Researcher: The target is transcription elongation factor GreA from Bacteroidales: MEYMSQECYDKLVAELQHLIKVELPKAQDELSEARDKGDLSENFEYHAARRTHGRLLGKIRFKQNILANARVLDTTRLSADTVQLLCKVEVTNLKTNHKATYTLASPHEANIREGKISMKSPIGQALMNRHAGDIIEVRAPAGVVKLRIDSIQL

The starting minibinder is: SKEEVEAAAQVYFDLVSKEGPEFDKLMEQFEDMEDSEDSGELFVLELLNFAKNRGITAEDSVLDALADNPVAAIRFFKRKWRASQ

Predicted structure:
């Protein structure tokens, strides 16, 4: 069971449909064309096409499994009392006094550049279920970063 | 490639290191951490927030290189920062 935003779910569905409707037929055609070129055991093009096709099937199966176990969060029922998935959290780094705003995201929609952090990452884990005013420690090998949670928003 | 990631990291290092003491505070927080996926991700998050707070921008290709290669990013920044001390 993996919770995600509606946007993440829709994106995964679109990516899956693109793989099935566009990439898979193309890979099947390339594999068929390469197979027709003779001795298959020595055919570099055929073996490359087989690997591409197999990797694509793996991508498809992986996304199908994610979607089969997915549940879309109903944001109208969420509370900002604690840090939860899809919350925006404003923090202050206690060493540098820099402010940051992070969005808690599923691993599938995480994006470091947008400040969307995976709830499974060390920073996501340190923030989950905490309250505004809390001081948290984000642990990394041989060190910690201390953050204060300034506000929680939906 | 590693060369492309290090070239991007050098560009960004040159931009952010001009902040002097404030950049030093950022680096001091990470210099003793091991170069891991976890510390690298945290470093890149803090680095990008540092730059954002100061209006420092860079090309998307530079930002993508850092965000996609957090271990290489923290390793490069620590190496260059230590050399500049």
């Amino acid at each position: 069971m993996e919770y995600m935003s509606q946007e993440c779910y829709d994106k995964l569905v679109a990516e899956l449909q693109h793989l099935i409707k566009v990439e898979l037929p193309k890979a099947q055609d390339e594999l068929s064309e390469a197979r027709d070129k003779g001795d298959l055991s020595e055919n570099f093009e055929y073996h490359a096409a087989r690997r591409t096709h197999g990797r694509l099937l793996g991508k498809i199966r992986f996304k199908q499994n994610i979607l089969a176990n997915a549940r879309v969060l109903d944001t109208t029922r969420l509370s900002a009392d604690t840090v939860q998935l899809l919350c925006k959290v404003e923090v202050t780094n206690l060493k540098t006094n820099h402010k940051a705003t992070y969005t808690l995201a599923s691993p599938h929609e995480a994006n470091i550049r947008e400040g969307k952090i995976s709830m499974k990452s060390p920073i996501g884990q340190a923030l989950m279920n905490r309250h505004a005013g809390d001081i948290i420690e984000v642990r990394a090998p041989a060190g910690v970063v201390k953050l204060r949670i300034d506000s929680i928003q939906l | 490639s590693k060369e492309e990631v290090e070239a991007a990291a050098q560009v960004y290092f040159d931009l952010v290191s001009k902040e002097g003491p404030e950049f030093d505070k950022l680096m001091e927080q990470f210099e003793d951490m091991e170069d891991s996926e976890d510390s690298g991700e945290l470093f890149v998050l803090e680095l990008l927030n540092f730059a954002k707070n100061r209006g420092i921008t860079a090309e998307d290709s530079v930002l993508d290189a850092l965000a996609d290669n957090p271990v290489a990013a923290i390793r490069f920044f620590k190496r260059k920062w230590r050399a500049s001390q």

None of these binders has been made or assayed; structures and outcomes alike are predictions.

Which way do the binder mutations E28K and D60K shift affinity?

Modeller: Sharply downward, by prediction. Binder D60 forms a salt bridge with target R113, while E28 only grazes target K95. Both mutations put positive charge near positive charge, so repulsion is plausible. The starting design remains the current lead.

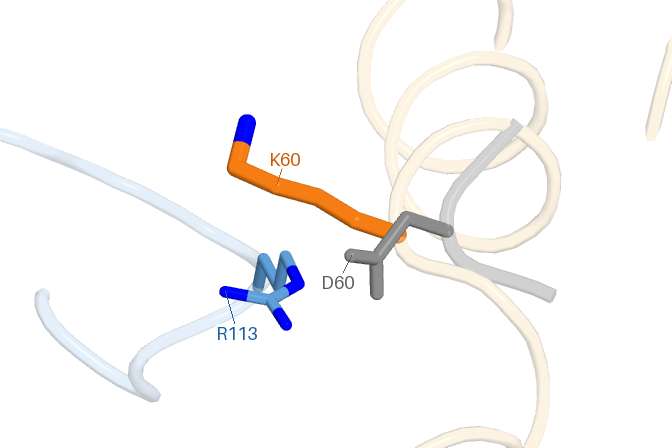
D60K beside target R113, with the old side chain gray, the new one orange and target residues blue. These views use one predicted model apiece and draw its polar contacts as dashes; the description keeps to bonds found in a majority of the models.

Researcher: F30L with M33I: gain, loss, or wash?

Modeller: A large predicted loss. Binder F30 rests against target V145, and loop residue M33 against target G143 and V144. The replacements stay hydrophobic, so shape may matter here, but no reliable pose emerges to show how.

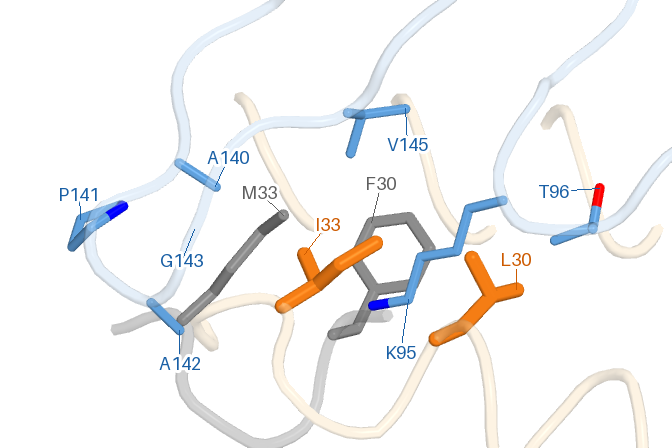
F30L and M33I near target G143 and V145.

Researcher: Were the binder to carry F30V, E34V and N49L, how would it fare?

Modeller: Likely far worse. Valine shrinks the side chain facing target V145, and leucine cannot make N49's hydrogen bond to target Y102. Binder E34 bonds to target P141 through its backbone, which valine could in principle preserve.

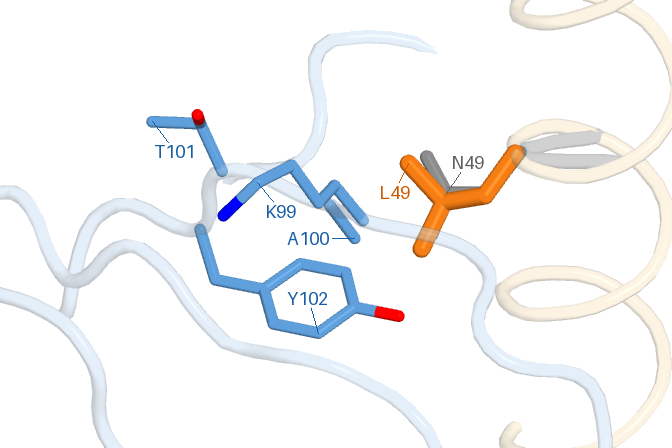
N49L, overlaid on the earlier pose, near target A100 and Y102.

Researcher: In which direction do E46D and R54N move affinity?

Modeller: It likely drops steeply. Binder E46 hydrogen-bonds to target N93, and R54 to target H98. Both replacements are polar but shorter, and may fail to reach those partners.

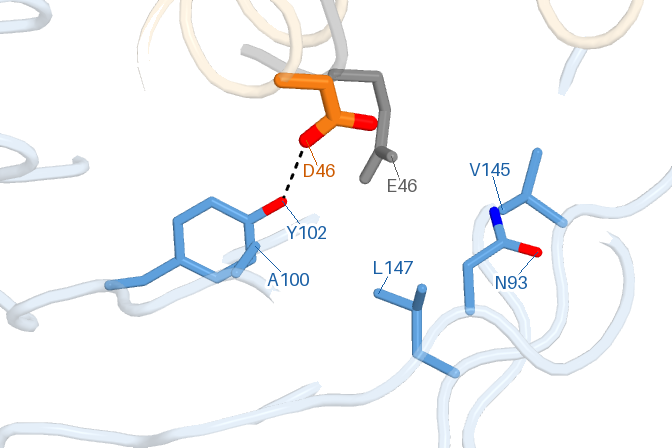
E46D near target N93 and Y102.

Researcher: A quick check on Q29E with N49Q: gain, loss, or wash?

Modeller: A predicted gain, making this candidate the current lead. Binder E29 keeps the hydrogen bond to target N93 and the contact with K95, and adds T96 and V145. Its negative charge may suit that lysine. Binder Q49 still lies against target A100 and Y102, but its hydrogen bond moves from Y102 to the T101 backbone, perhaps through longer reach. Elsewhere, binder E22 gains a hydrogen bond to target H98, and binder K25 meets target T96. Neither mutation can take sole credit.

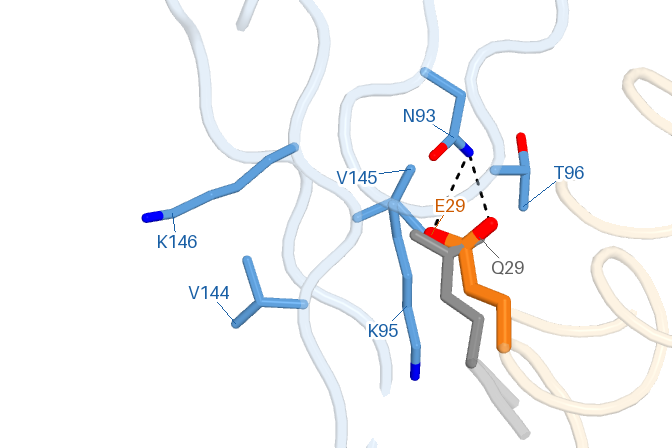
Q29E near target N93, K95, T96 and V145.

Researcher: How would L26F with E29Q compare with the current lead?

Modeller: Likely much worse. Binder L26 only brushes target T96 and H98, and a ring may not fit there. E29Q also removes the charge near target K95, though its own effect is not isolated.

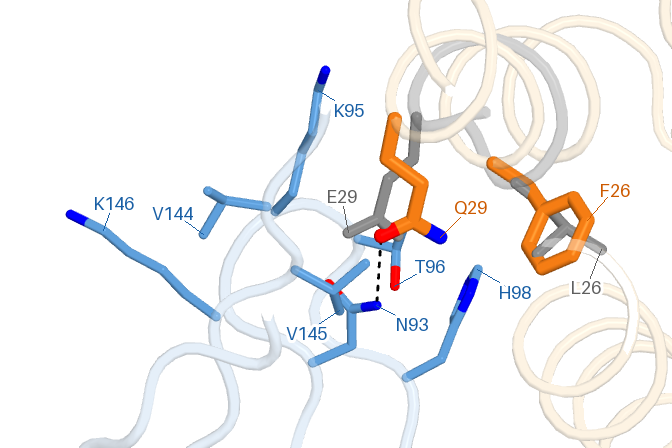
L26F and E29Q near target N93, K95, T96 and H98.

Researcher: Where does affinity go with E41F and L42A?

Modeller: Far down, according to the prediction. Binder E41 lies against target I112, and L42 against target V138 and V145. Alanine probably leaves that hydrophobic patch poorly covered, while phenylalanine may crowd I112.

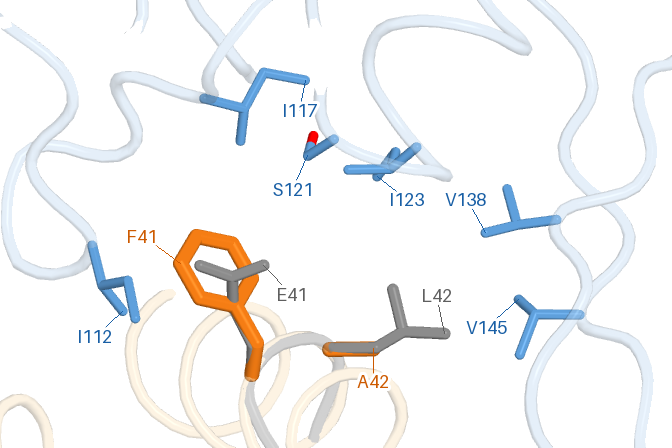
E41F and L42A, overlaid on the earlier pose, near target I112, V138 and V145.

Researcher: Is E29R with F30N a gain, a loss, or a wash?

Modeller: A heavy predicted loss. Arginine reverses the charge beside target K95, and asparagine offers target V145 a small polar group in place of a ring. Either could be responsible.

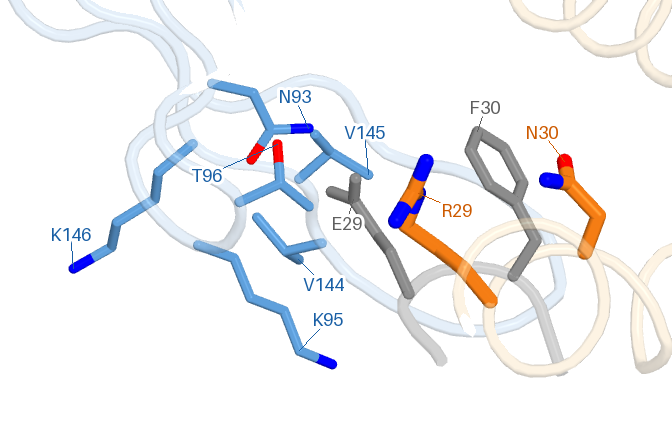
E29R and F30N near target N93, K95 and V145.

Researcher: Suppose the binder carries L45I and D60G. How does it fare?

Modeller: Likely far below the current lead. Binder L45 nestles among target Y102, I112 and I117, where isoleucine's earlier branching may fit badly. Glycine gives up the salt bridge to target R113 and could loosen the binder's fourth helix.

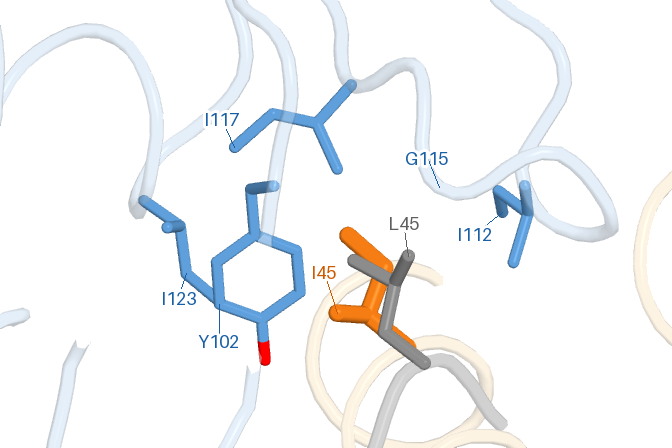
L45I among target Y102, I112 and I117.

Researcher: Which way do K25Q and Q49N push affinity?

Modeller: Strongly downward, as modelled. Binder K25 leans on target T96, and Q49 bonds to the target's T101 backbone, which the shorter asparagine may miss. The starting design accommodates N49, though, so that reversion may not be the whole explanation.

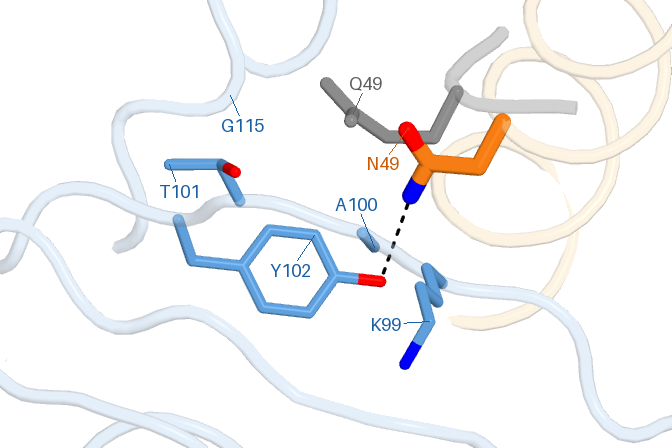
Q49N near target A100, T101 and Y102.

Researcher: S39F, L45Y and L63Y together: gain, loss, or wash?

Modeller: A large computed loss. Binder S39 skims target A140, L45 occupies the patch around target I112, and L63 meets target R113. Each becomes a bulky aromatic, so crowding is a reasonable guess.

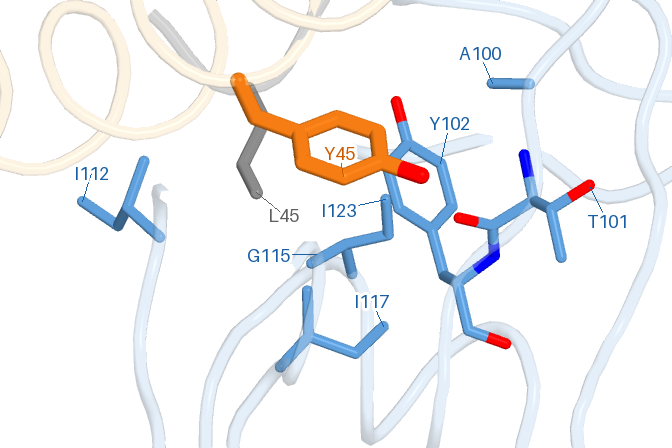
L45Y, overlaid on the earlier pose, among target Y102, I112 and I117.

Researcher: How would a candidate with E29M, F30N and E46H do?

Modeller: Likely much worse than the current lead. Binder E29 and E46 both hydrogen-bond to target N93. Replacing both acids, along with the ring against target V145, probably disrupts polar and hydrophobic contacts together.

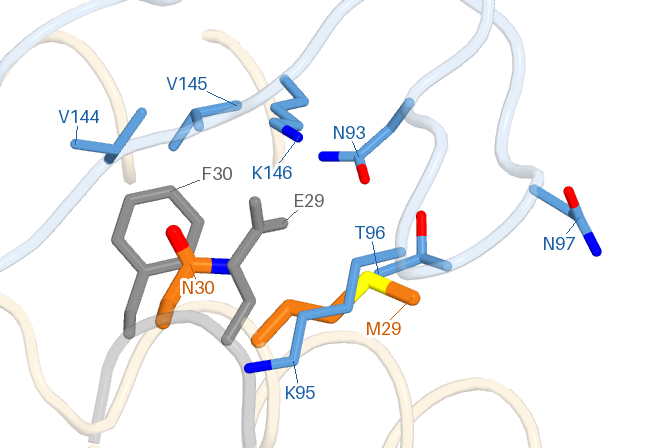
E29M and F30N, overlaid on the earlier pose, near target N93, K95 and V145.

Researcher: What happens to affinity with E22Y and K25V?

Modeller: It is expected to fall sharply. Binder E22's hydrogen bonding to target H98 and K25's contact with target T96 are both at risk. Valine also suits helices poorly and might unsettle the binder's second helix.

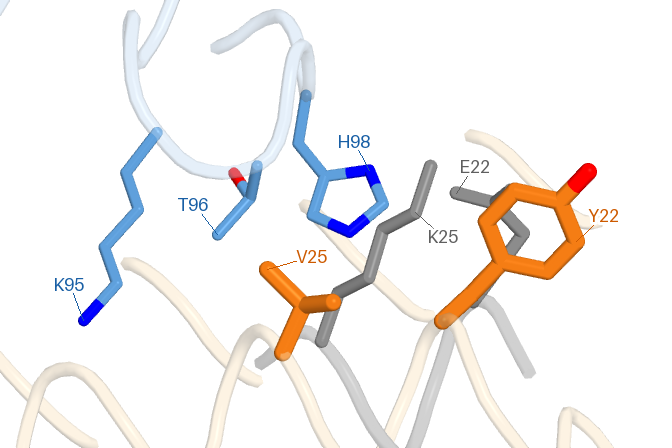
E22Y and K25V near target T96 and H98.

Researcher: Gain, loss, or wash for L42F with L45F?

Modeller: A big predicted loss. These third-helix leucines cover hydrophobic target residues, including V138, I112 and I117. Phenylalanine keeps that chemistry, which suggests its size or flat shape is the difficulty at one or both sites.

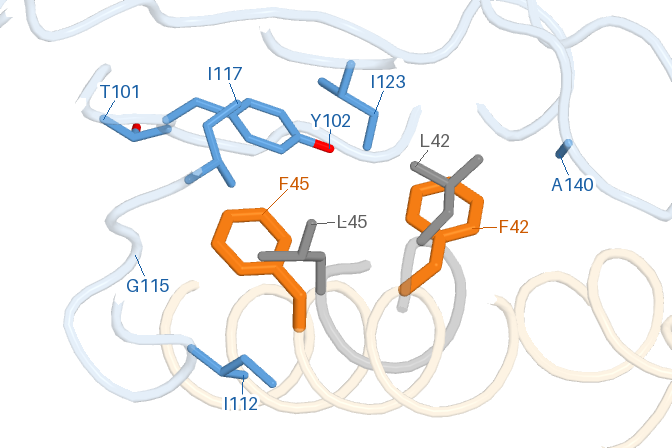
L42F and L45F near target Y102, I112, I117 and I123.

Researcher: Were the binder to carry F13Y and L48F, how would it compare?

Modeller: Likely better, and this becomes the current lead. Binder L48 touches target R113, whereas F48 reaches target I112 as well. The broader ring plausibly covers more of both side chains. Binder position 13 has no lasting target contact before or after, although an indirect contribution remains possible.

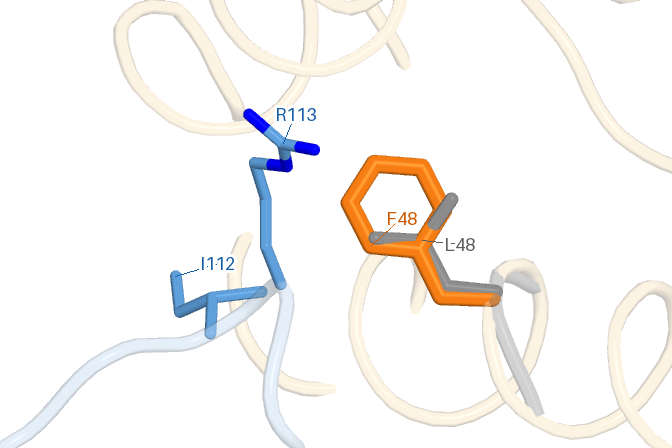
L48F beside target I112 and R113.

Researcher: In which direction do L26A and Q49W take affinity?

Modeller: Steeply down, by prediction. Tryptophan may be too large beside target A100 and Y102, and probably forfeits glutamine's bond to the T101 backbone. Alanine trims a side chain that only lightly meets target T96 and H98.

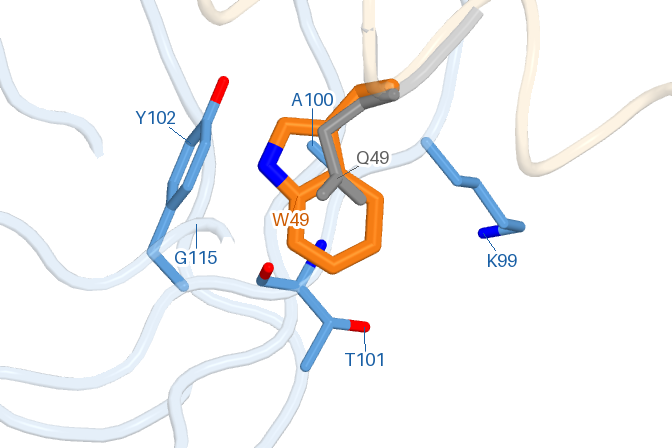
Q49W, overlaid on the earlier pose, near target A100, T101 and Y102.

Researcher: Y12F, V44L and I74R: gain, loss, or wash?

Modeller: A predicted gain, so all three join the current lead. The contacts don't explain it. Binder positions 12 and 74 make no persistent target contact in either form, and L44 merely grazes target I112, which V44 sits against. Binder D60 also loses its packing against target R113, though their salt bridge remains.

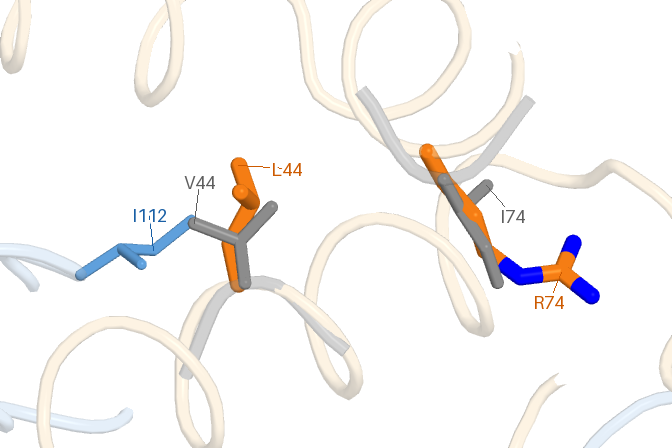
V44L and I74R, shown with target I112.

Researcher: Which design is best overall?

Modeller: That candidate, predicted to be far better than the start, with a confidently modelled interface. It carries Y12F, F13Y, Q29E, V44L, L48F, N49Q and I74R.

Its sequence is: SKEEVEAAAQVFYDLVSKEGPEFDKLMEEFEDMEDSEDSGELFLLELFQFAKNRGITAEDSVLDALADNPVAARRFFKRKWRASQ

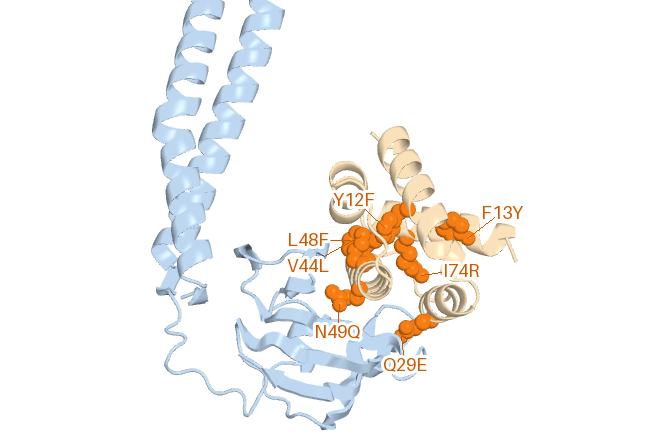
The final complex, with the target pale blue, the binder pale orange and changed side chains as orange spheres.

Researcher: What does this target want from a binder?

Modeller: The predictions favor a closely fitted hydrophobic center: binder L42 against target I123 and V138, L45 among target Y102, I112, I117 and I123, F30 on target V145, and F48 across target I112 and R113.

Around it, they favor polar side chains with enough reach: binder E29 and E46 for target N93, E22 for target H98, K25 for target T96, and Q49 for the target's T101 backbone. The binder's acidic D60 and D64 pair with target R113.

They disfavor positive charge facing target K95 or R113, a smaller residue at binder position 30, shortened hydrogen-bonding side chains, and aromatics at binder positions 42, 45 or 49. Every candidate combines mutations, so each single-position preference is an inference.